# A minibinder against the CSD2 domain of Candida albicans SSD1

The target was the CSD2 domain of the virulence protein SSD1 from Candida albicans. Its binding site combined beta strands, which offered backbone hydrogen bonds and nonpolar side chains, with neighbouring loops and helices. Every structure and binding outcome described here was computed, not measured.

Target sequence: VWFKPTDKKVPLIAIPTEQAPKDFVENHEKYADRLFVASIKRWPITSLHPFGTLVSNLGPIDSPETEIDSILRDNN

Starting binder sequence: GEAELDRLVDRVIDLFVGRLEDEEILYSILFRFAYLAGGSSRAFRRAVRRLLRRVRSRRLRRRIRRAYRRLKALFRARGFTANAFRAVARLAQ

In silico complex, binder last:
Amino acid sequence: VWFKPTDKKVPLIAIPTEQAPKDFVENHEKYADRLFVASIKRWPITSLHPFGTLVSNLGPIDSPETEIDSILRDNN
Amino acid sequence: GEAELDRLVDRVIDLFVGRLEDEEILYSILFRFAYLAGGSSRAFRRAVRRLLRRVRSRRLRRRIRRAYRRLKALFRARGFTANAFRAVARLAQ
Repeated sequence: VWFKPTDKKVPLIAIPTEQAPKDFVENHEKYADRLFVASIKRWPITSLHPFGTLVSNLGPIDSPETEIDSILRDNN
Repeated sequence: GEAELDRLVDRVIDLFVGRLEDEEILYSILFRFAYLAGGSSRAFRRAVRRLLRRVRSRRLRRRIRRAYRRLKALFRARGFTANAFRAVARLAQ
């Protein structure tokens, strides 16, 4: 499962499928508009992309509460 | 220590220096230097300087310096390091 950052300066991060929401594989379009926070855990020398874990789910991108939470977490 | 970090940085450069025209790869490599630097601004700058010594193109060197400045600003503004980096993003298959 890919953690796809909105900021082009931040790399795509591979997340273990078991850390994604249980219904993600069958309902991936449901999560196309949600925000997540991930942490980079390892980056094998020959890999273009790091591997990480999900830290939190910030909720739908279009939600005002999600936008506020994203700002607060980024400033934390 | 420092010599071991330099060897890791050089190995990353060896693997990817030929692909730096791709801006996604360029940012990924610089972000990786920050990750390897473990939160040290000095080590991050040192890694980027080592890359610049290996790149002869004036255009590409300008792009590397610009990307470095932009990543420094991002890390400073958000108060995080690549070691404990959190990124706001979407999940995709």

In the starting model, a binder strand spanning R86 to A92 paired with the target backbone at W2, K4, F36 and A38. Binder helices 1 and 2 lay against the target loop from W43 to L48, while helices 2 and 4 met target K9. Each candidate was built on the reference, the best design up to that point, and compared with it.

## The binder strand

The first candidate carried A87Y. Binder A87 had touched target F3 and shared a backbone hydrogen bond with A38. With this swap, the complex was predicted to form about as readily, and the reference stayed. The tyrosine kept those contacts and also reached target V10, I13 and I40. There was apparently room for a ring, although the added packing brought no clear benefit.

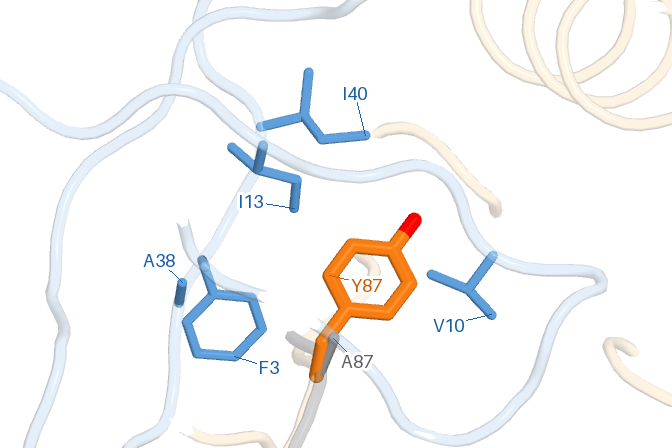
A87Y near target F3, V10, A38 and I40, with the old side chain in gray, the new one in orange and target residues in blue. These views use one predicted model apiece and draw its polar contacts as dashes; the text goes by what most predictions agree on, which may be fewer bonds.

Next came A89Q/L91V. Binder A89 had sat against target F3, K4 and P5 while pairing with F36, and L91 had touched target F3, F24, F36 and L54. The pair weakened predicted binding and was dropped. The binder could not be placed reliably, so its new contacts were unknown. Crowding by glutamine and lost packing from the shorter valine were both plausible causes.

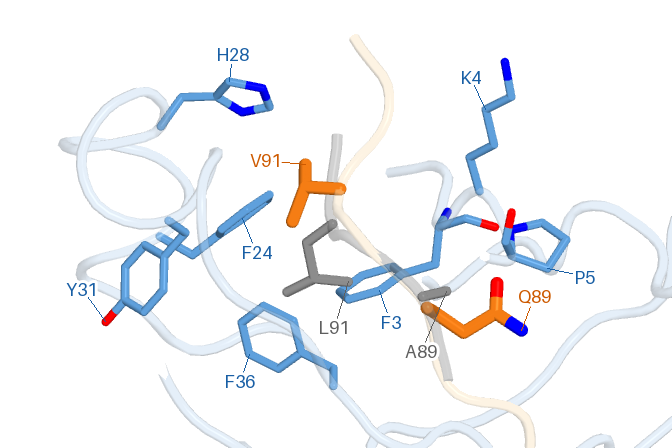
A89Q/L91V with target F3, K4, P5, F24 and F36.

L91Y changed only the leucine in that nonpolar cluster. With L91Y, modelled binding improved, and this candidate became the reference. The tyrosine retained target F3 and F24 but exchanged F36 and L54 for H28 and A32. Its longer, polar-tipped ring may have suited the helical rim of the pocket.

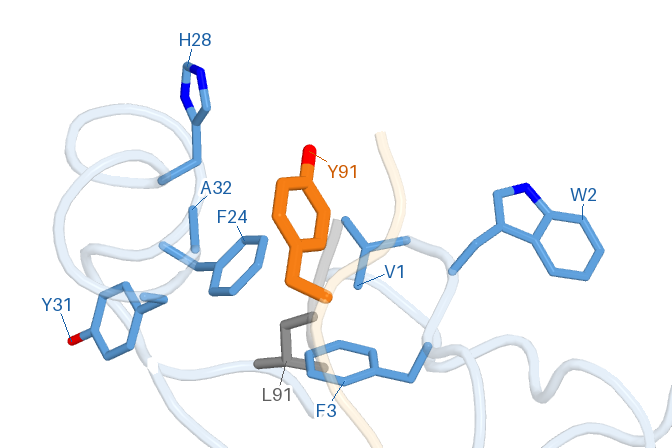
L91Y among target F3, F24, H28 and A32.

## The helical face and the adjoining strand

Y35G removed a helix 2 ring that had rested on target I40 and W43. The computed result was slightly tighter binding, and the swap was carried forward. Glycine made no lasting target contact, and binder S28 lost its hydrogen bond to the backbone of target L48. These losses did not explain the gain.

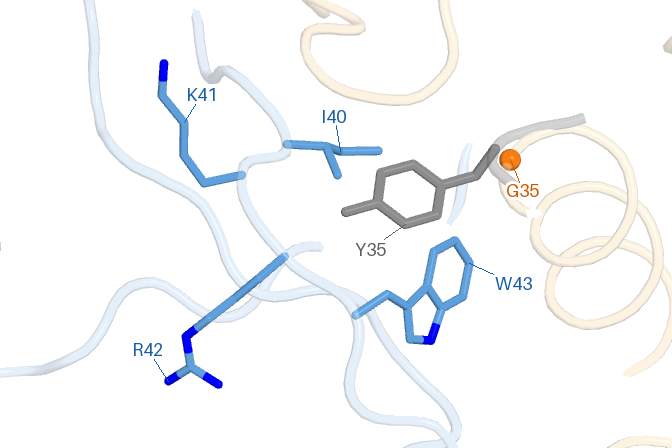
Y35G beside target I40, K41, R42 and W43.

In helix 1, V12F replaced a valine that had touched target I45. Judged against the reference, it conferred slightly diminished predicted binding. The phenylalanine spread across target I45, T46 and S47, but binder R11, L15 and I25 lost contacts along the same loop. The ring may have displaced its neighbours.

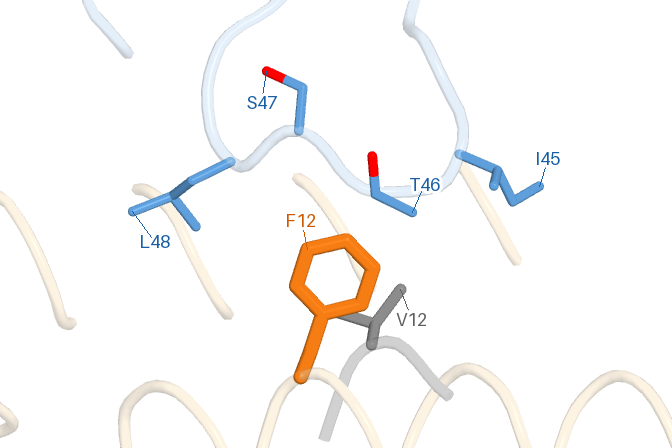
V12F against target I45, T46, S47 and L48.

A87I altered the strand alanine, which in this reference touched target P5 and paired with A38. With isoleucine there, the complex was predicted to form less readily. The new residue kept both contacts and added target V10, while binder R11, L15 and I25 lost loop contacts. Since the larger tyrosine had been tolerated earlier, branching next to the backbone seemed a likelier problem than size.

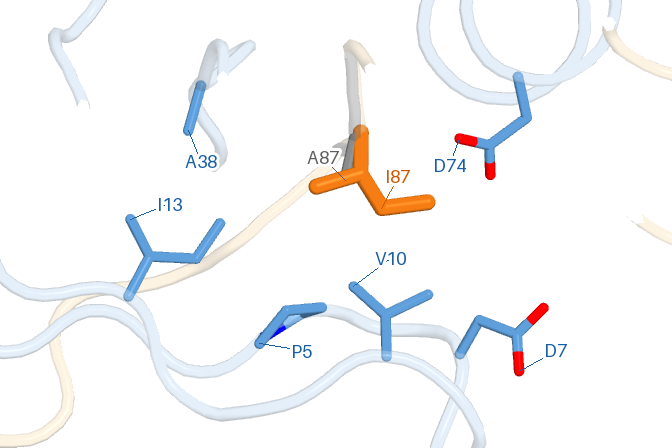
A87I with target P5, V10, I13 and A38.

E24L replaced a helix 2 glutamate that had only grazed target K4. The swap weakened modelled binding. Leucine found no steady partner, and binder Y91 lost contact with target A32. A negative charge near the target lysine may have been useful even without a close interaction, though the contacts did not establish this.

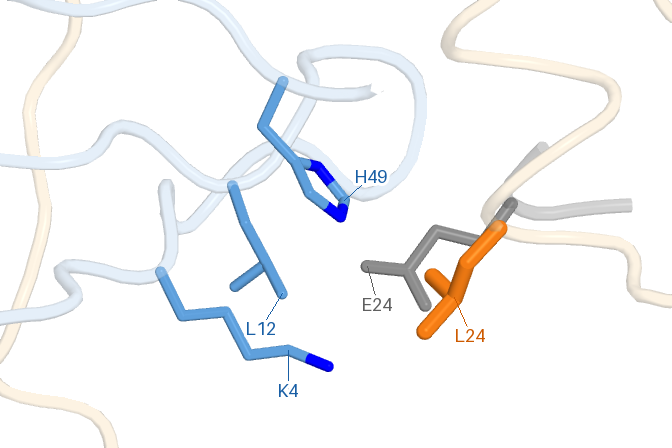
E24L near target K4, L12 and H49.

R32F/Y91V changed helix and strand together. Binder R32 had hydrogen-bonded to the backbone of target W43 and S47 and leaned on W43 and I45, while Y91 had met target F3, F24, H28 and A32. With both swaps, predicted binding weakened greatly, and no dependable arrangement of the complex emerged. Phenylalanine could not supply arginine's side-chain hydrogen bonds, and valine lacked tyrosine's reach, but their separate costs remained unknown.

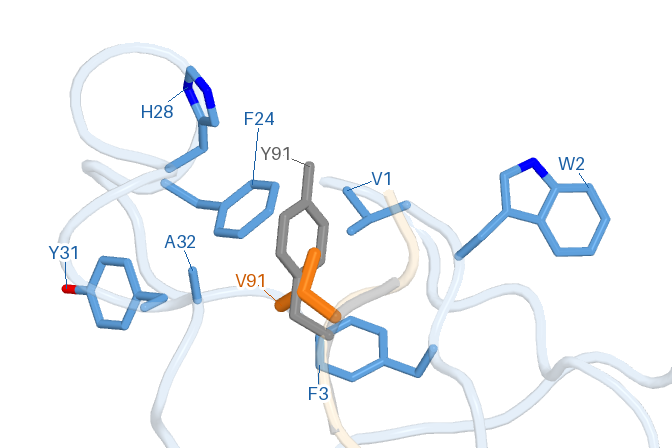
The Y91V swap with target F3, F24, H28 and A32.

A89G/Y91L trimmed the alanine that had touched target F3 and P5, and returned position 91 from the tyrosine at the pocket rim to leucine. Tighter binding was computed, and the pair entered the reference. G89 kept only the backbone bond to target F36, L91 met target V1, F24, F36 and L54, and binder V88 gained a backbone hydrogen bond to target T6.

Removing the methyl group may have let the strand settle closer. Leucine's earlier showing below tyrosine pointed toward glycine as the helpful change, but A89G was never tested alone.

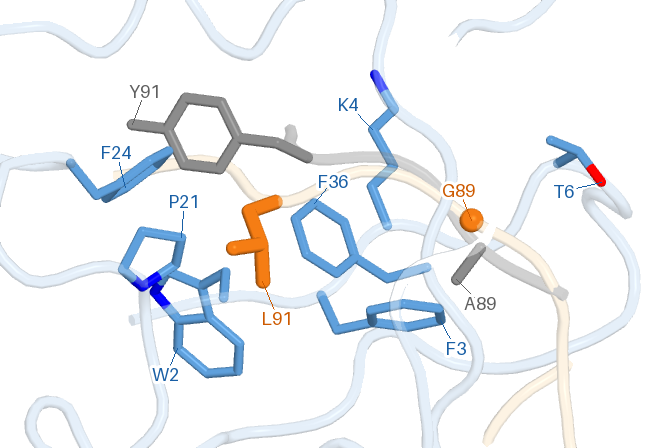
A89G/Y91L with target F3, K4, T6, F24 and F36.

## The flanks of the interface

F16I replaced a helix 1 ring that had lain against target L48. Relative to the reference, it conferred essentially no change in predicted binding and was not kept. Isoleucine only brushed L48, while binder E24 gained a hydrogen bond to target H49. Close aromatic packing seemed dispensable here, or its loss was offset elsewhere.

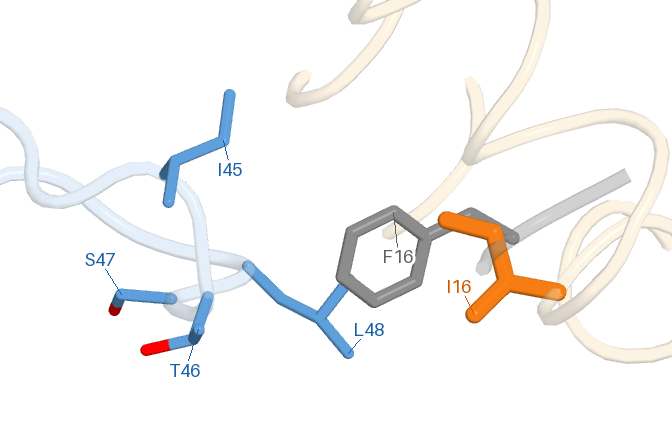
F16I beside target I45, T46, S47 and L48.

In helix 4, R78H replaced an arginine that had rested on target L72. After this swap, the complex was expected to form less readily. Histidine hydrogen-bonded to the backbone of target D74 and N75, but the L72 contact disappeared, as did that between binder R70 and target K9. The new bonds apparently did not make up for arginine's reach or charge.

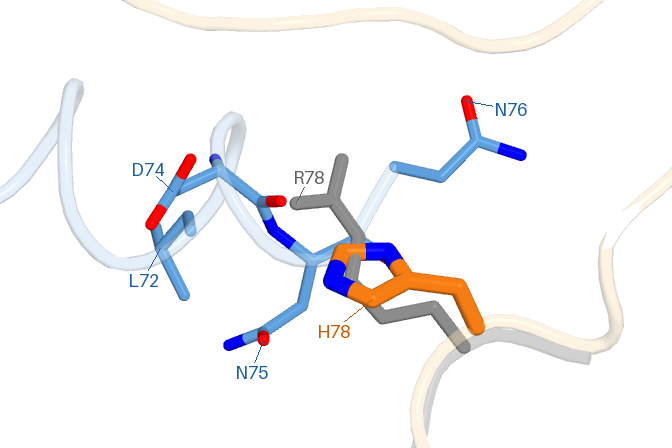
R78H near target L72, D74, N75 and N76.

A92F enlarged a strand residue whose contact had been a backbone hydrogen bond with target W2. The swap left predicted binding about unchanged, and alanine stayed. The bond survived and the ring met target W2, K4 and L12, but binder R32 lost hydrogen bonds to the backbone of target P44 and S47. Gains and losses may have cancelled.

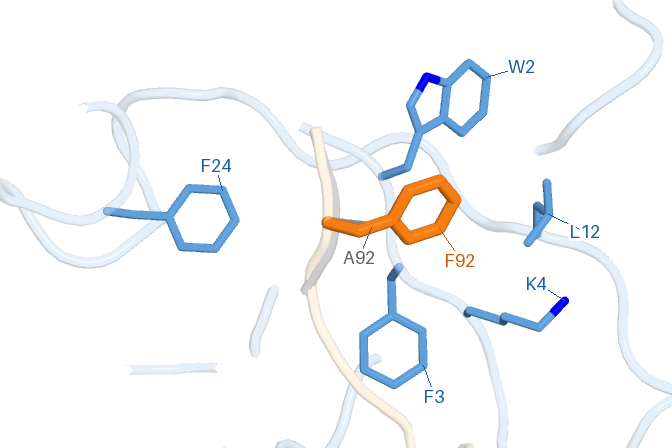
A92F with target W2, K4 and L12.

F16Q put a polar side chain in place of the ring on target L48. With F16Q, modelled binding weakened. Glutamine scarcely reached L48, much like the tolerated isoleucine, so reduced contact alone did not explain the difference. Nonpolar character probably mattered beside this target leucine.

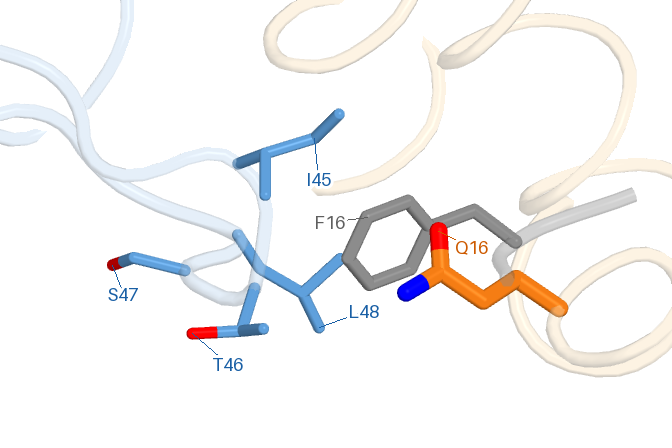
F16Q alongside target I45, T46, S47 and L48.

R70D/R78H replaced helix 4 arginines that had touched target K9 and L72, respectively. The computation gave weaker binding. D70 still touched K9 but formed no salt bridge, H78 bonded to the backbone of target N75 and N76, and binder L71 and L74 lost contact with K9. Because R78H had been unfavorable alone, the aspartate's own effect was unclear.

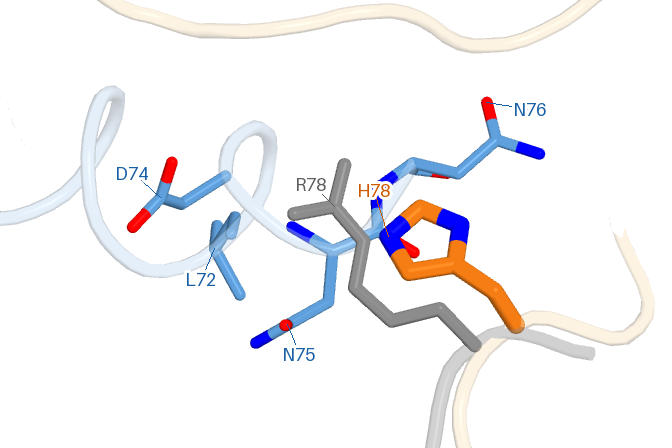
The R78H swap with target L72, D74, N75 and N76.

## Nonpolar contacts along the strand and helix 1

V88H changed a strand valine that had nestled against target L35, L58 and L72 while its backbone bonded to T6. Against the reference, it conferred diminished predicted binding. Histidine kept target T6 and L58 but traded L35 and L72 for V37, N75 and N76. A polar ring was probably a poorer match for the leucine patch.

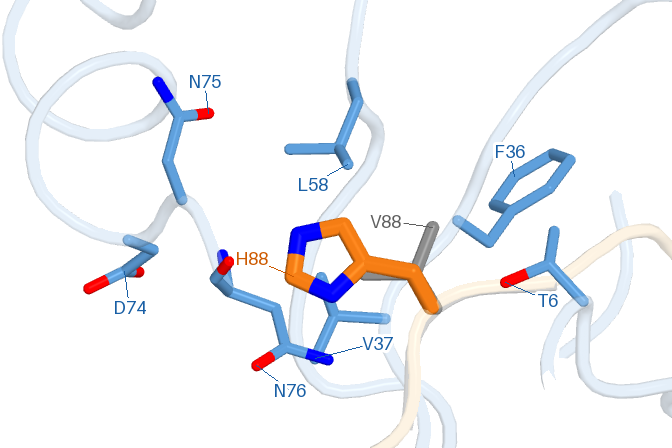
V88H among target T6, V37, L58, N75 and N76.

L91F replaced the leucine lying among target V1, F24, F36 and L54. With phenylalanine there, the complex was predicted to form about as readily, so leucine remained. The ring kept those partners and added target F3, I15, A20 and P21. The pocket seemed able to accept more bulk without rewarding it.

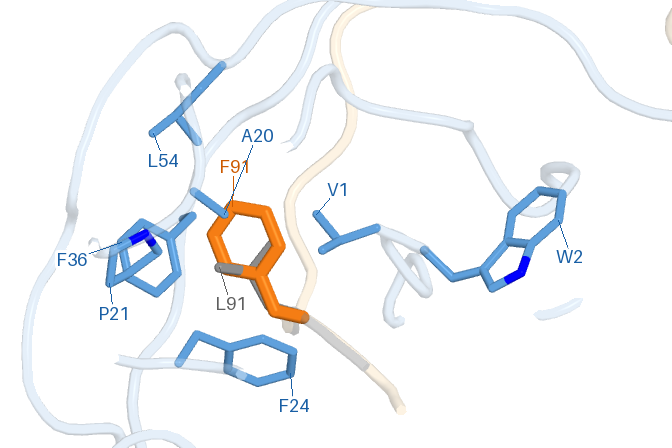
L91F with target V1, A20, P21, F24, F36 and L54.

A87V revisited the alanine that touched target P5 and paired with A38. This swap greatly weakened predicted binding. Valine added contacts with target F3 and V10, but binder F85 lost its backbone bond to target I40, and binder R86 came away from target S39. Like isoleucine, valine branches at its first side-chain carbon, which may have hindered seating of the strand. The swaps at this position were made on different references, so that explanation remained tentative.

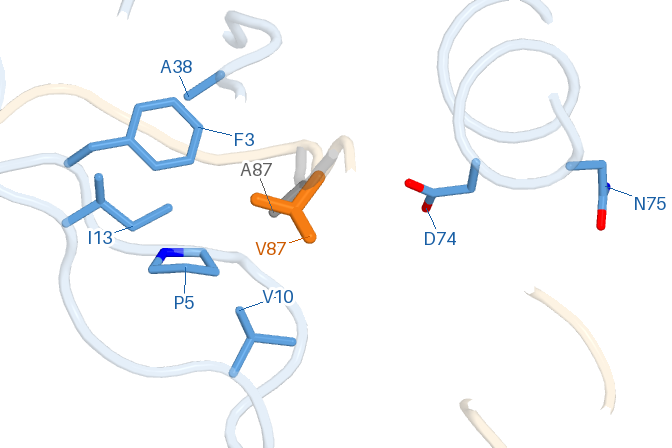
A87V near target F3, P5, V10 and A38.

L8Y replaced a helix 1 leucine that had made only glancing contact with target I45. With L8Y, modelled binding held roughly steady, and the reference was retained. Tyrosine settled against I45, while binder F85 and R86 lost the same contacts as with A87V. Those losses alone were therefore unlikely to explain the valine's large penalty.

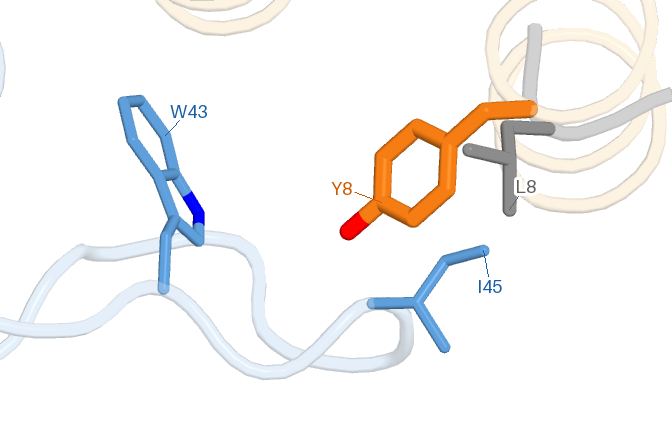
L8Y beside target W43 and I45.

## The interface as a whole

The best design was the A89G/Y91L candidate. Because position 91 had returned to leucine, it differed from the start only by Y35G/A89G. Its predicted binding was far better than the start's, although the modelled interface was only moderately certain.

Final binder sequence: GEAELDRLVDRVIDLFVGRLEDEEILYSILFRFAGLAGGSSRAFRRAVRRLLRRVRSRRLRRRIRRAYRRLKALFRARGFTANAFRAVGRLAQ

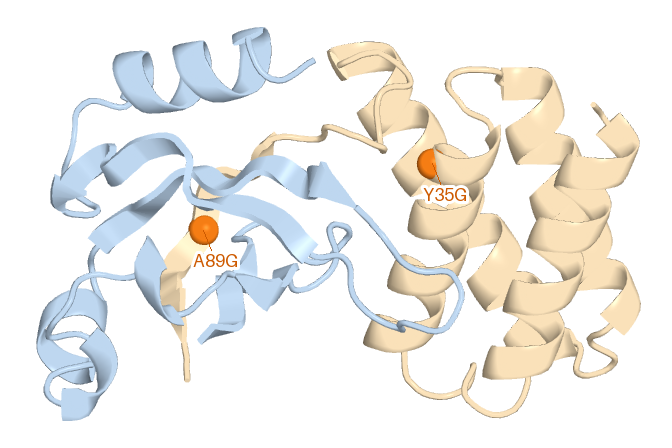
The final complex, with the target in pale blue, the binder in pale orange and the changed positions, Y35G and A89G, as orange spheres.

The predictions favored a binder whose backbone, from F85 to A92, paired closely with target W2, K4, T6, F36, A38 and I40. Along that stretch they favored alanine at 87, with tyrosine tolerated, and a nonpolar valine at 88 against the target's leucine patch. Position 91 suited a sizeable hydrophobic or aromatic side chain, and the best design combined leucine there with glycine at 89.

On the binder helices, the favored arrangement had a nonpolar residue at 16 beside target L48, glutamate at 24 and arginine at 78, with no need for a ring at 35. Binder R32 bonded to the target loop backbone, and F31 lay against target V10, P11, I40 and W43, though neither was tested alone.

The predictions argued against beta-branched residues at 87, histidine at 78 or 88, glutamine at 16, leucine at 24 and, mildly, phenylalanine at 12, as well as both pairs containing valine at 91. Larger side chains often added contacts without improving predicted binding, so the models appeared to favor a well-seated strand over extra bulk.